The target is a PadR family transcriptional regulator from Actinomycetes.

Target sequence: MTKQRRSREGLARFGEPGALVLLALSDGPKHGYAITADVKEQTGMQLGPGTLYGSLSKLVDRGLIVALPSEERRRPYEITPAGREALAAHLESWSRVVSTGGRRLGWA

Starting antibody Fv, with its heavy (HC) and light (LC) chains each numbered sequentially: VH: EVQLQQSGAELVRPGASVKLSCTTSGFDINFSIIHWVKQRPEQGLEWIGRLFVEYNYLKYDPKFQGKATITVDTSSNTAYLHLSSLTSEDTAVYYCDGELPRGHPYYWGPGTSVTVSS VL: DIVMTQSPSSLTVTTGEKVTMTCKSSQSFYSSGSTYSYITWYQQKPGQSPKLLIYWVSNRASGVPDRFTGSGSGTDFTLSISGVQAEDLAVYYCQNQYGPVHTFGAGTKLELK

Every structure and outcome here is a model's prediction, not a laboratory measurement.

Round 1 combines HC Y57F, HC P101F and LC G99D. HC Tyr57 lies against target Ala88, Ala89 and Glu92 and hydrogen-bonds to that glutamate, HC Pro101 rests on target Arg62, and LC Gly99 has no stable contact. The prediction reads as a large loss for binding, so the starting sequence remains the working design. The variant cannot be placed reliably on the target, which leaves no contacts to explain the loss.

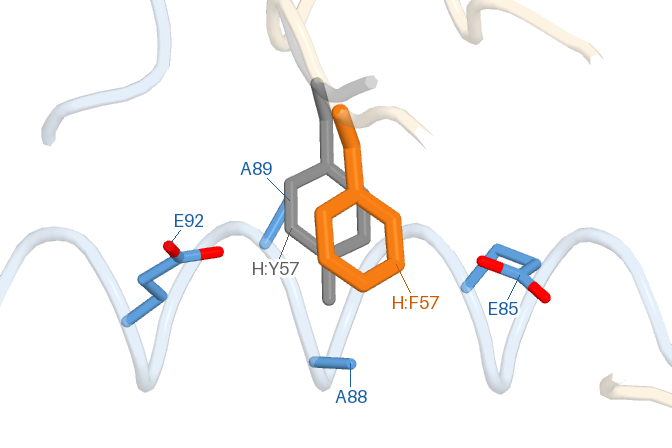
HC Y57F beside target Glu85, Ala88, Ala89 and Glu92, with the old side chain gray, the new one orange and target residues blue. Dashes in these pictures mark polar contacts in a single prediction; a bond that most other predictions lack is treated as absent in the text.

Round 2 pairs HC R102N with LC G33I. HC Arg102 forms a salt bridge with target Asp61, while LC Gly33 grazes target Gly28 and Pro29. The change is predicted to be neutral for binding and is not kept. Both new side chains only brush the target, suggesting that the Asp61 salt bridge is dispensable.

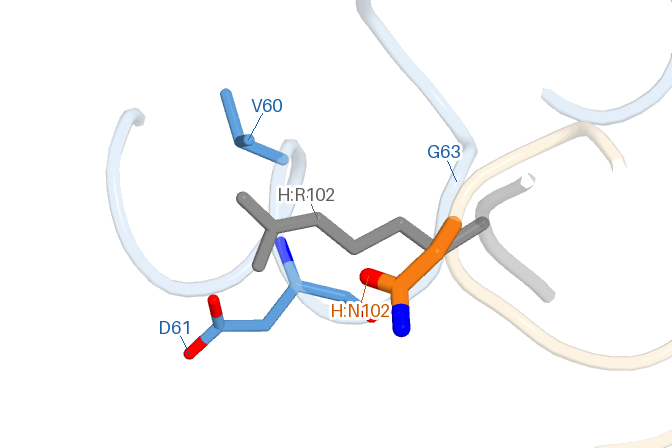
HC R102N with target Val60, Asp61 and Gly63.

Round 3 makes LC G33S, V57G and P100L. Of the old residues, only LC Gly33 reaches the target, lightly, at Gly28 and Pro29. In the model this variant looks like a better binder, and it becomes the working design. The pose shifts: LC Leu100 meets target Ala88, LC Tyr30 meets target Asp27 and LC Tyr38 meets target Arg84, while the Asp61 salt bridge and some hydrogen bonding to target Glu78 disappear. LC Ser33 and Gly57 make no lasting contact. Leucine covering a small nonpolar patch of helix is a plausible benefit, but any of the swaps could act through loop shape.

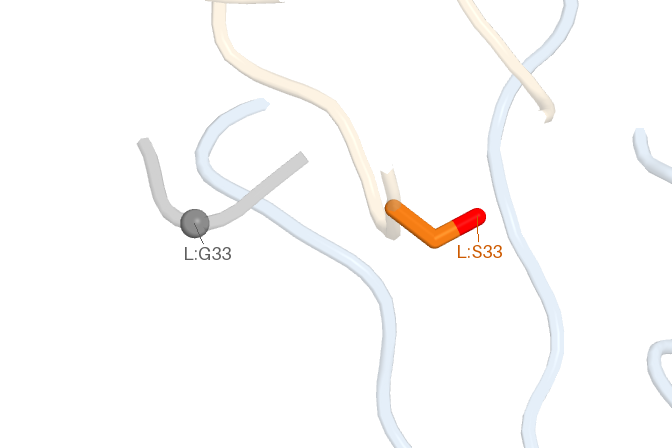
LC G33S, with no target residue close enough to draw.

Round 4 tries LC Y30K and L100E, replacing the residues that now touch target Asp27 and Ala88, respectively. These swaps in the binder leave predicted binding about as it is, and neither is adopted. Both contacts vanish, while LC Ser33 gains a hydrogen bond to target Glu78 and LC Thr35 meets target Leu68. The gains may offset the losses.

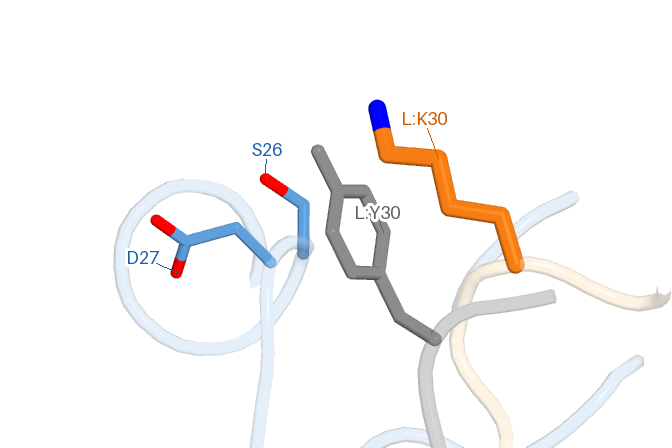
LC Y30K with target Ser26 and Asp27.

Round 5 introduces HC E54D and Y55K. HC Glu54 forms a salt bridge with target Arg62, and HC Tyr55 covers target Ala86, Ala89 and His90. The model estimates that the pair diminishes binding, so it is dropped. HC Asp54 scarcely reaches the arginine, and HC Lys55 finds no steady partner. Aspartate is probably too short and lysine a poor substitute for a broad ring, though their effects cannot be separated.

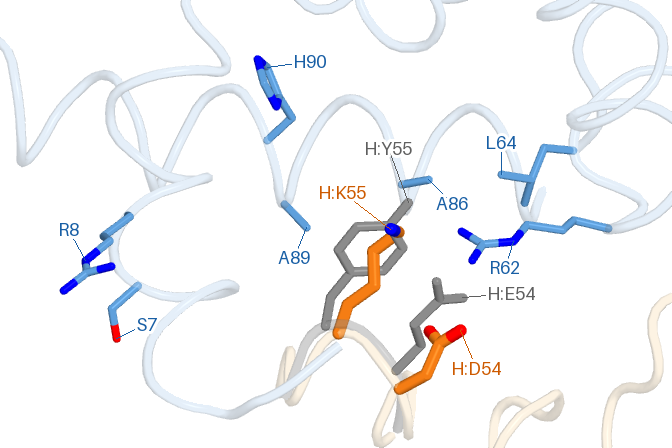
HC E54D and Y55K with target Arg62, Ala86, Ala89 and His90.

Round 6 combines HC F31L, HC R50G and LC S32G. HC Phe31 has no stable contact in the working design, HC Arg50 forms a salt bridge with target Glu85, and LC Ser32 touches target Pro29 and hydrogen-bonds to target Glu78. The expected effect on affinity is strongly detrimental, and the set is discarded. No dependable pose emerges. Adding two glycines may loosen the binding site as well as remove polar contacts.

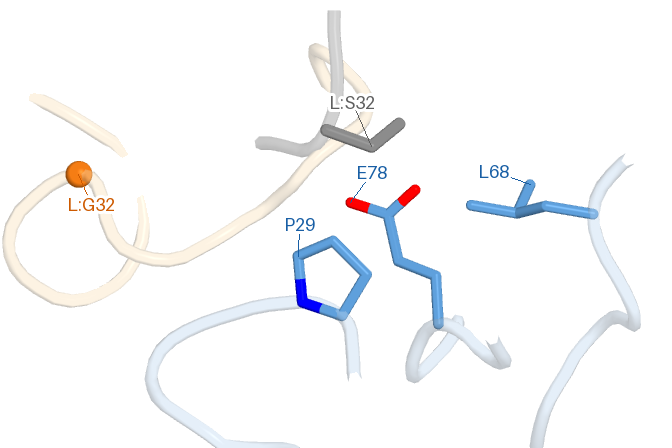
LC S32G with target Pro29, Leu68 and Glu78.

Round 7 pairs HC V53I with LC Y30S. HC Val53 has no regular target partner, while LC Tyr30 leans on target Asp27. As modelled, the pair is a gain for binding, and both swaps enter the working design. Neither new residue holds a contact, but LC Thr35 now settles against target Glu78 and hydrogen-bonds to it. Removing the bulky ring may let this light-chain loop sit better, although HC Ile53 could also contribute indirectly.

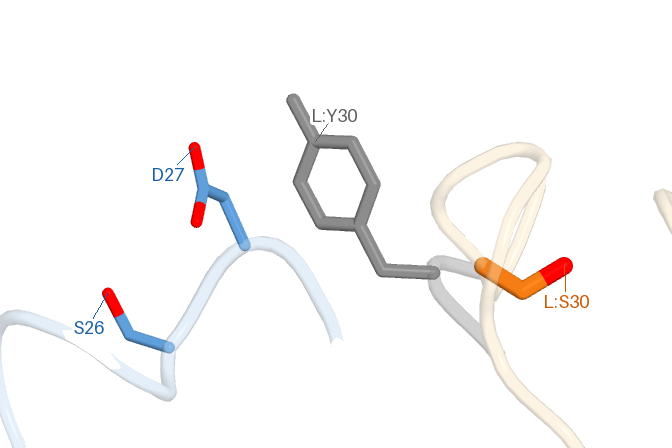
LC Y30S with target Ser26 and Asp27.

Round 8 makes HC Y57W, LC Y38L and LC G99K. HC Tyr57 spans target Ala88, Ala89 and Glu92, LC Tyr38 rests on target Pro81 and Arg84, and LC Gly99 skims target Glu85. The change is predicted to hurt binding severely and is rejected. Without a trustworthy pose the cause is uncertain, but resizing both tyrosines could spoil their fit along the target helix.

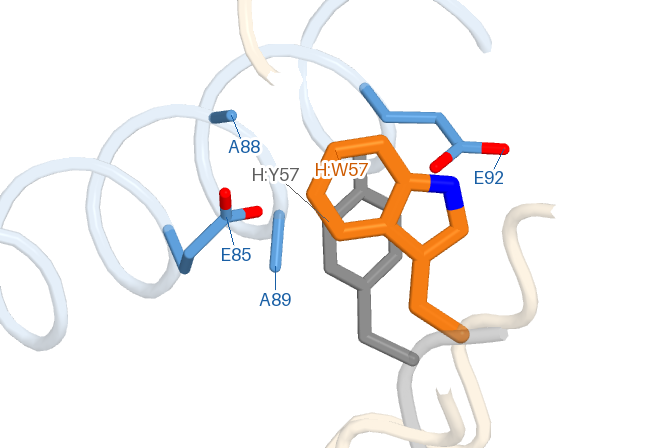
HC Y57W with target Glu85, Ala88, Ala89 and Glu92.

Round 9 tests HC R50N and LC S33T. HC Arg50 pairs with target Glu85, and LC Ser33 brushes the target loop from Asp27 to Pro29. The variant looks like neither a better nor a worse binder in the prediction, so the working design stands. LC Thr33 behaves much like the serine, and HC Asn50 only grazes the glutamate. This salt bridge also seems dispensable, so its loss alone is unlikely to explain round 6.

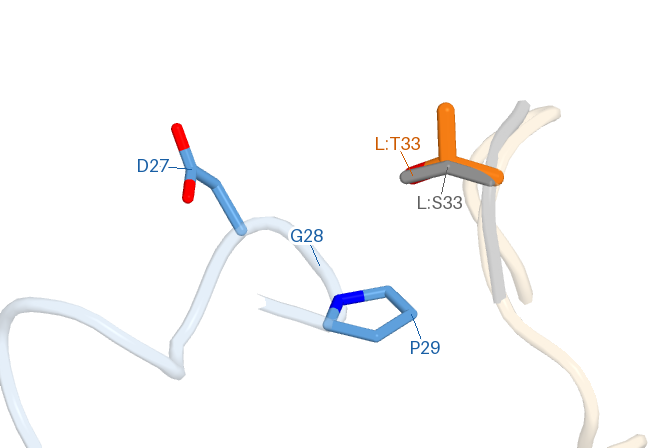
LC S33T with target Asp27, Gly28 and Pro29.

Round 10 takes HC R50D with LC T35R, replacing the salt-bridge partner of target Glu85 and a hydrogen-bond partner of target Glu78. Together they leave computed binding essentially unchanged and are not retained. HC Asp50 puts a negative charge near target Glu85, while LC Arg35 keeps a backbone hydrogen bond to target Glu78 and lies against target Leu68. New packing, including that of HC Tyr57 and LC Leu100 against target Glu85, may compensate for any repulsion.

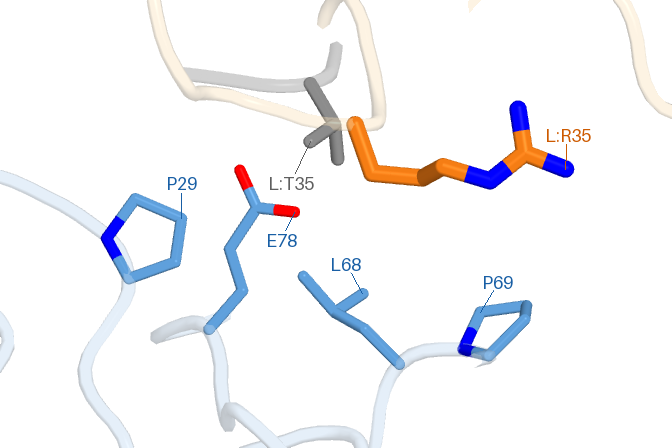
LC T35R with target Pro29, Leu68, Pro69 and Glu78.

Round 11 introduces HC Y57H and LC L100R. HC Tyr57 covers target Ala88, Ala89 and Glu92, and LC Leu100 now makes only glancing contact with target Glu85 and Ala88. The model estimates that binding diminishes, and the pair is set aside. HC His57 keeps the Glu92 hydrogen bond but stays snug only against Ala89. LC Arg100 has no lasting contact, though HC Lys59 gains a salt bridge to target Glu85. Since the Glu92 bond disappears in neutral rounds 4, 9 and 10, the tyrosine's packing may matter more than its hydrogen bond.

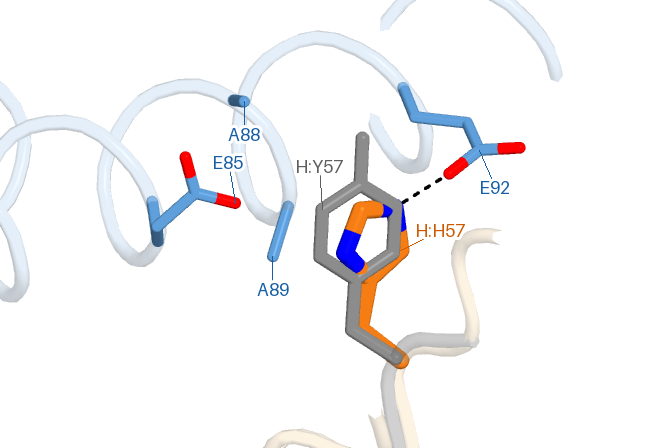
HC Y57H with target Glu85, Ala88, Ala89 and Glu92.

Round 12 makes HC F52W and E99F. HC Phe52 sits among target Leu64, Glu85 and Ala86, and HC Glu99 just reaches target Ala82. The predicted effect on affinity is strongly detrimental, so neither is kept. HC Trp52 touches the same residues as before and HC Phe99 presses on target Ala82, but the pose moves. HC Phe31 and Pro101 leave target Arg62, and HC Ile33 leaves target Ala82. The added bulk probably displaces its neighbors.

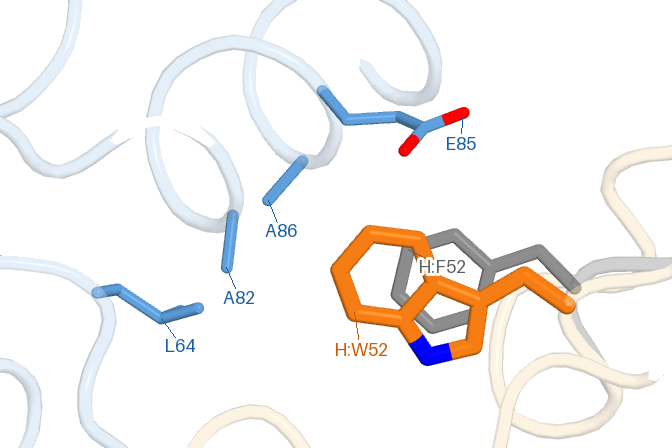
HC F52W with target Leu64, Ala82, Glu85 and Ala86.

Round 13 pairs HC F52L with HC E54P, altering the ring beside target Leu64, Glu85 and Ala86 and the salt bridge to target Arg62. By the model's account this is a large loss for binding, and the working design is unchanged. The binder has no convincing placement. Leucine lacks the flat aromatic face, and proline removes a charge while constraining the backbone, so either could be responsible.

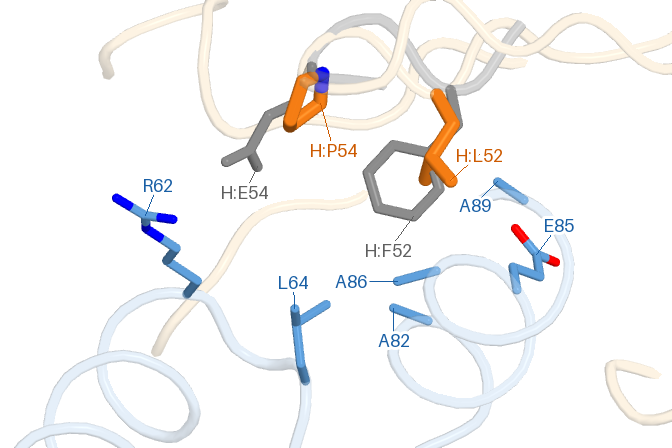
HC F52L and E54P with target Arg62, Leu64, Glu85 and Ala86.

Round 14 tries HC N56D and HC L100I. Neither old residue has a steady target contact. The change is predicted to help binding, and both swaps join the working design. HC Asp56 lightly touches target Arg5 and Arg8, while HC Ile100 still has no regular partner. Attraction between the new acid and this basic segment is plausible, but such faint contacts do not establish the cause.

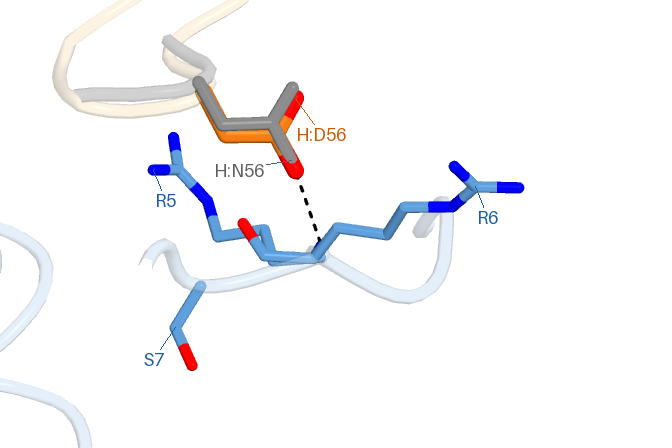
HC N56D with target Arg5, Arg6 and Ser7.

Round 15 combines HC F52P, HC D56T and LC L100I. HC Phe52 lies on target Glu85 and Ala86, HC Asp56 skirts target Arg5 and Arg8, and LC Leu100 meets target Ala88. The modelled variant looks like a far worse binder than the working design and is discarded. No reliable complex is available to inspect. Every variant lacking HC Phe52 has fared very poorly, which implicates that position without isolating it.

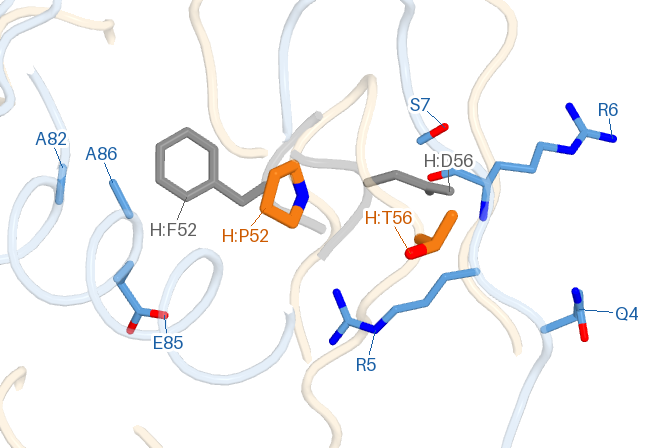
HC F52P and D56T with target Arg5, Arg6, Ala82, Glu85 and Ala86.

Round 16 tests HC P101E and LC T35Y. HC Pro101 rests on target Arg62, and LC Thr35 hydrogen-bonds to target Glu78. These swaps weaken predicted binding to the target and are dropped. Despite its complementary charge, HC Glu101 hardly touches the arginine. LC Tyr35 reaches target Leu68 and Pro69 but keeps only the backbone bond to Glu78. The pose shifts, and LC Tyr36 loses its hold on target Ile79 and Pro81, a cost that the new contacts may not repay.

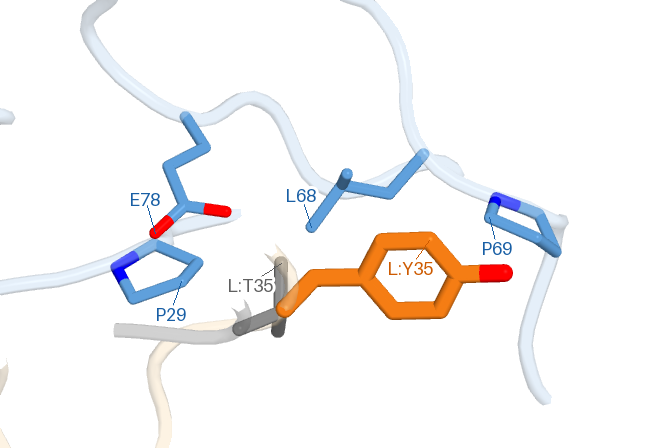
LC T35Y with target Pro29, Leu68, Pro69 and Glu78.

Round 17 pairs HC E54Y with LC S32T. HC Glu54 bridges to target Arg62, and LC Ser32 hydrogen-bonds to the backbone of target Asp27. The expected effect on affinity is detrimental, so the working design stays. HC Tyr54 trades the salt bridge for contact with target Phe14 and a backbone hydrogen bond with target Arg13. LC Thr32 has no stable partner, and LC Tyr36 again lets go of target Ile79 and Pro81. The lost interactions apparently outweigh the new ones.

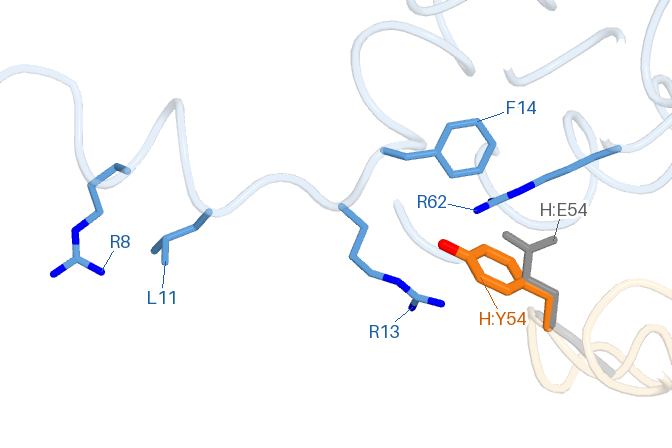
HC E54Y with target Arg13, Phe14 and Arg62.

The best design is the one from round 14, which is predicted to bind far better than the start. It carries HC V53I, N56D and L100I, together with LC Y30S, G33S, V57G and P100L.

Final sequence: VH: EVQLQQSGAELVRPGASVKLSCTTSGFDINFSIIHWVKQRPEQGLEWIGRLFIEYDYLKYDPKFQGKATITVDTSSNTAYLHLSSLTSEDTAVYYCDGEIPRGHPYYWGPGTSVTVSS VL: DIVMTQSPSSLTVTTGEKVTMTCKSSQSFSSSSSTYSYITWYQQKPGQSPKLLIYWGSNRASGVPDRFTGSGSGTDFTLSISGVQAEDLAVYYCQNQYGLVHTFGAGTKLELK

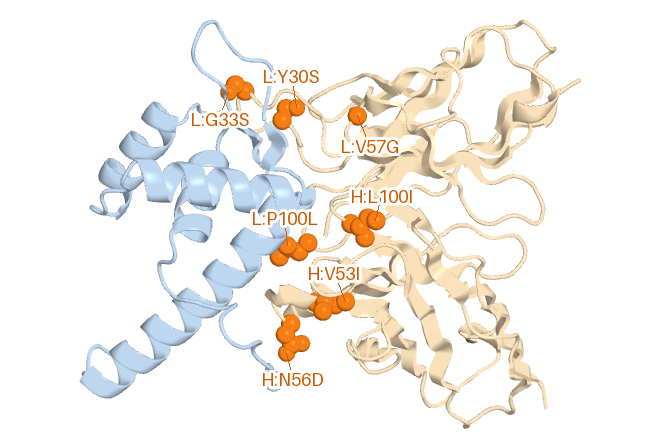
The final complex, with the target pale blue, the binder pale orange and side chains that differ from the start as orange spheres.

The predictions favor a binder that covers the target helix from Pro81 to Glu92 with closely fitting aromatic rings. HC Phe52 serves target Glu85 and Ala86, HC Tyr55 and Tyr57 cover the alanine-rich stretch, and LC Tyr38 lies on target Pro81 and Arg84. On the adjoining target strand, LC Tyr36 and Trp56 supply further packing, while the small hydroxyl-bearing LC Ser34 and Thr35 hydrogen-bond to Glu78. LC Ser32 does the same for the backbone of target Asp27.

Among charged contacts, the predictions favor keeping the reach of HC Glu54 toward target Arg62, with HC Pro101 alongside, and perhaps an acid at HC 56 near the target's N-terminal arginines. The salt bridges from HC Arg50 and Arg102 appear optional. Because swaps always come in groups, these preferences are inferences. The predicted gains come from changes around the edge of the interface, and the changes to avoid are resizing the central rings, replacing HC Glu54 or Pro101, and adding bulk that pushes neighbors off the target.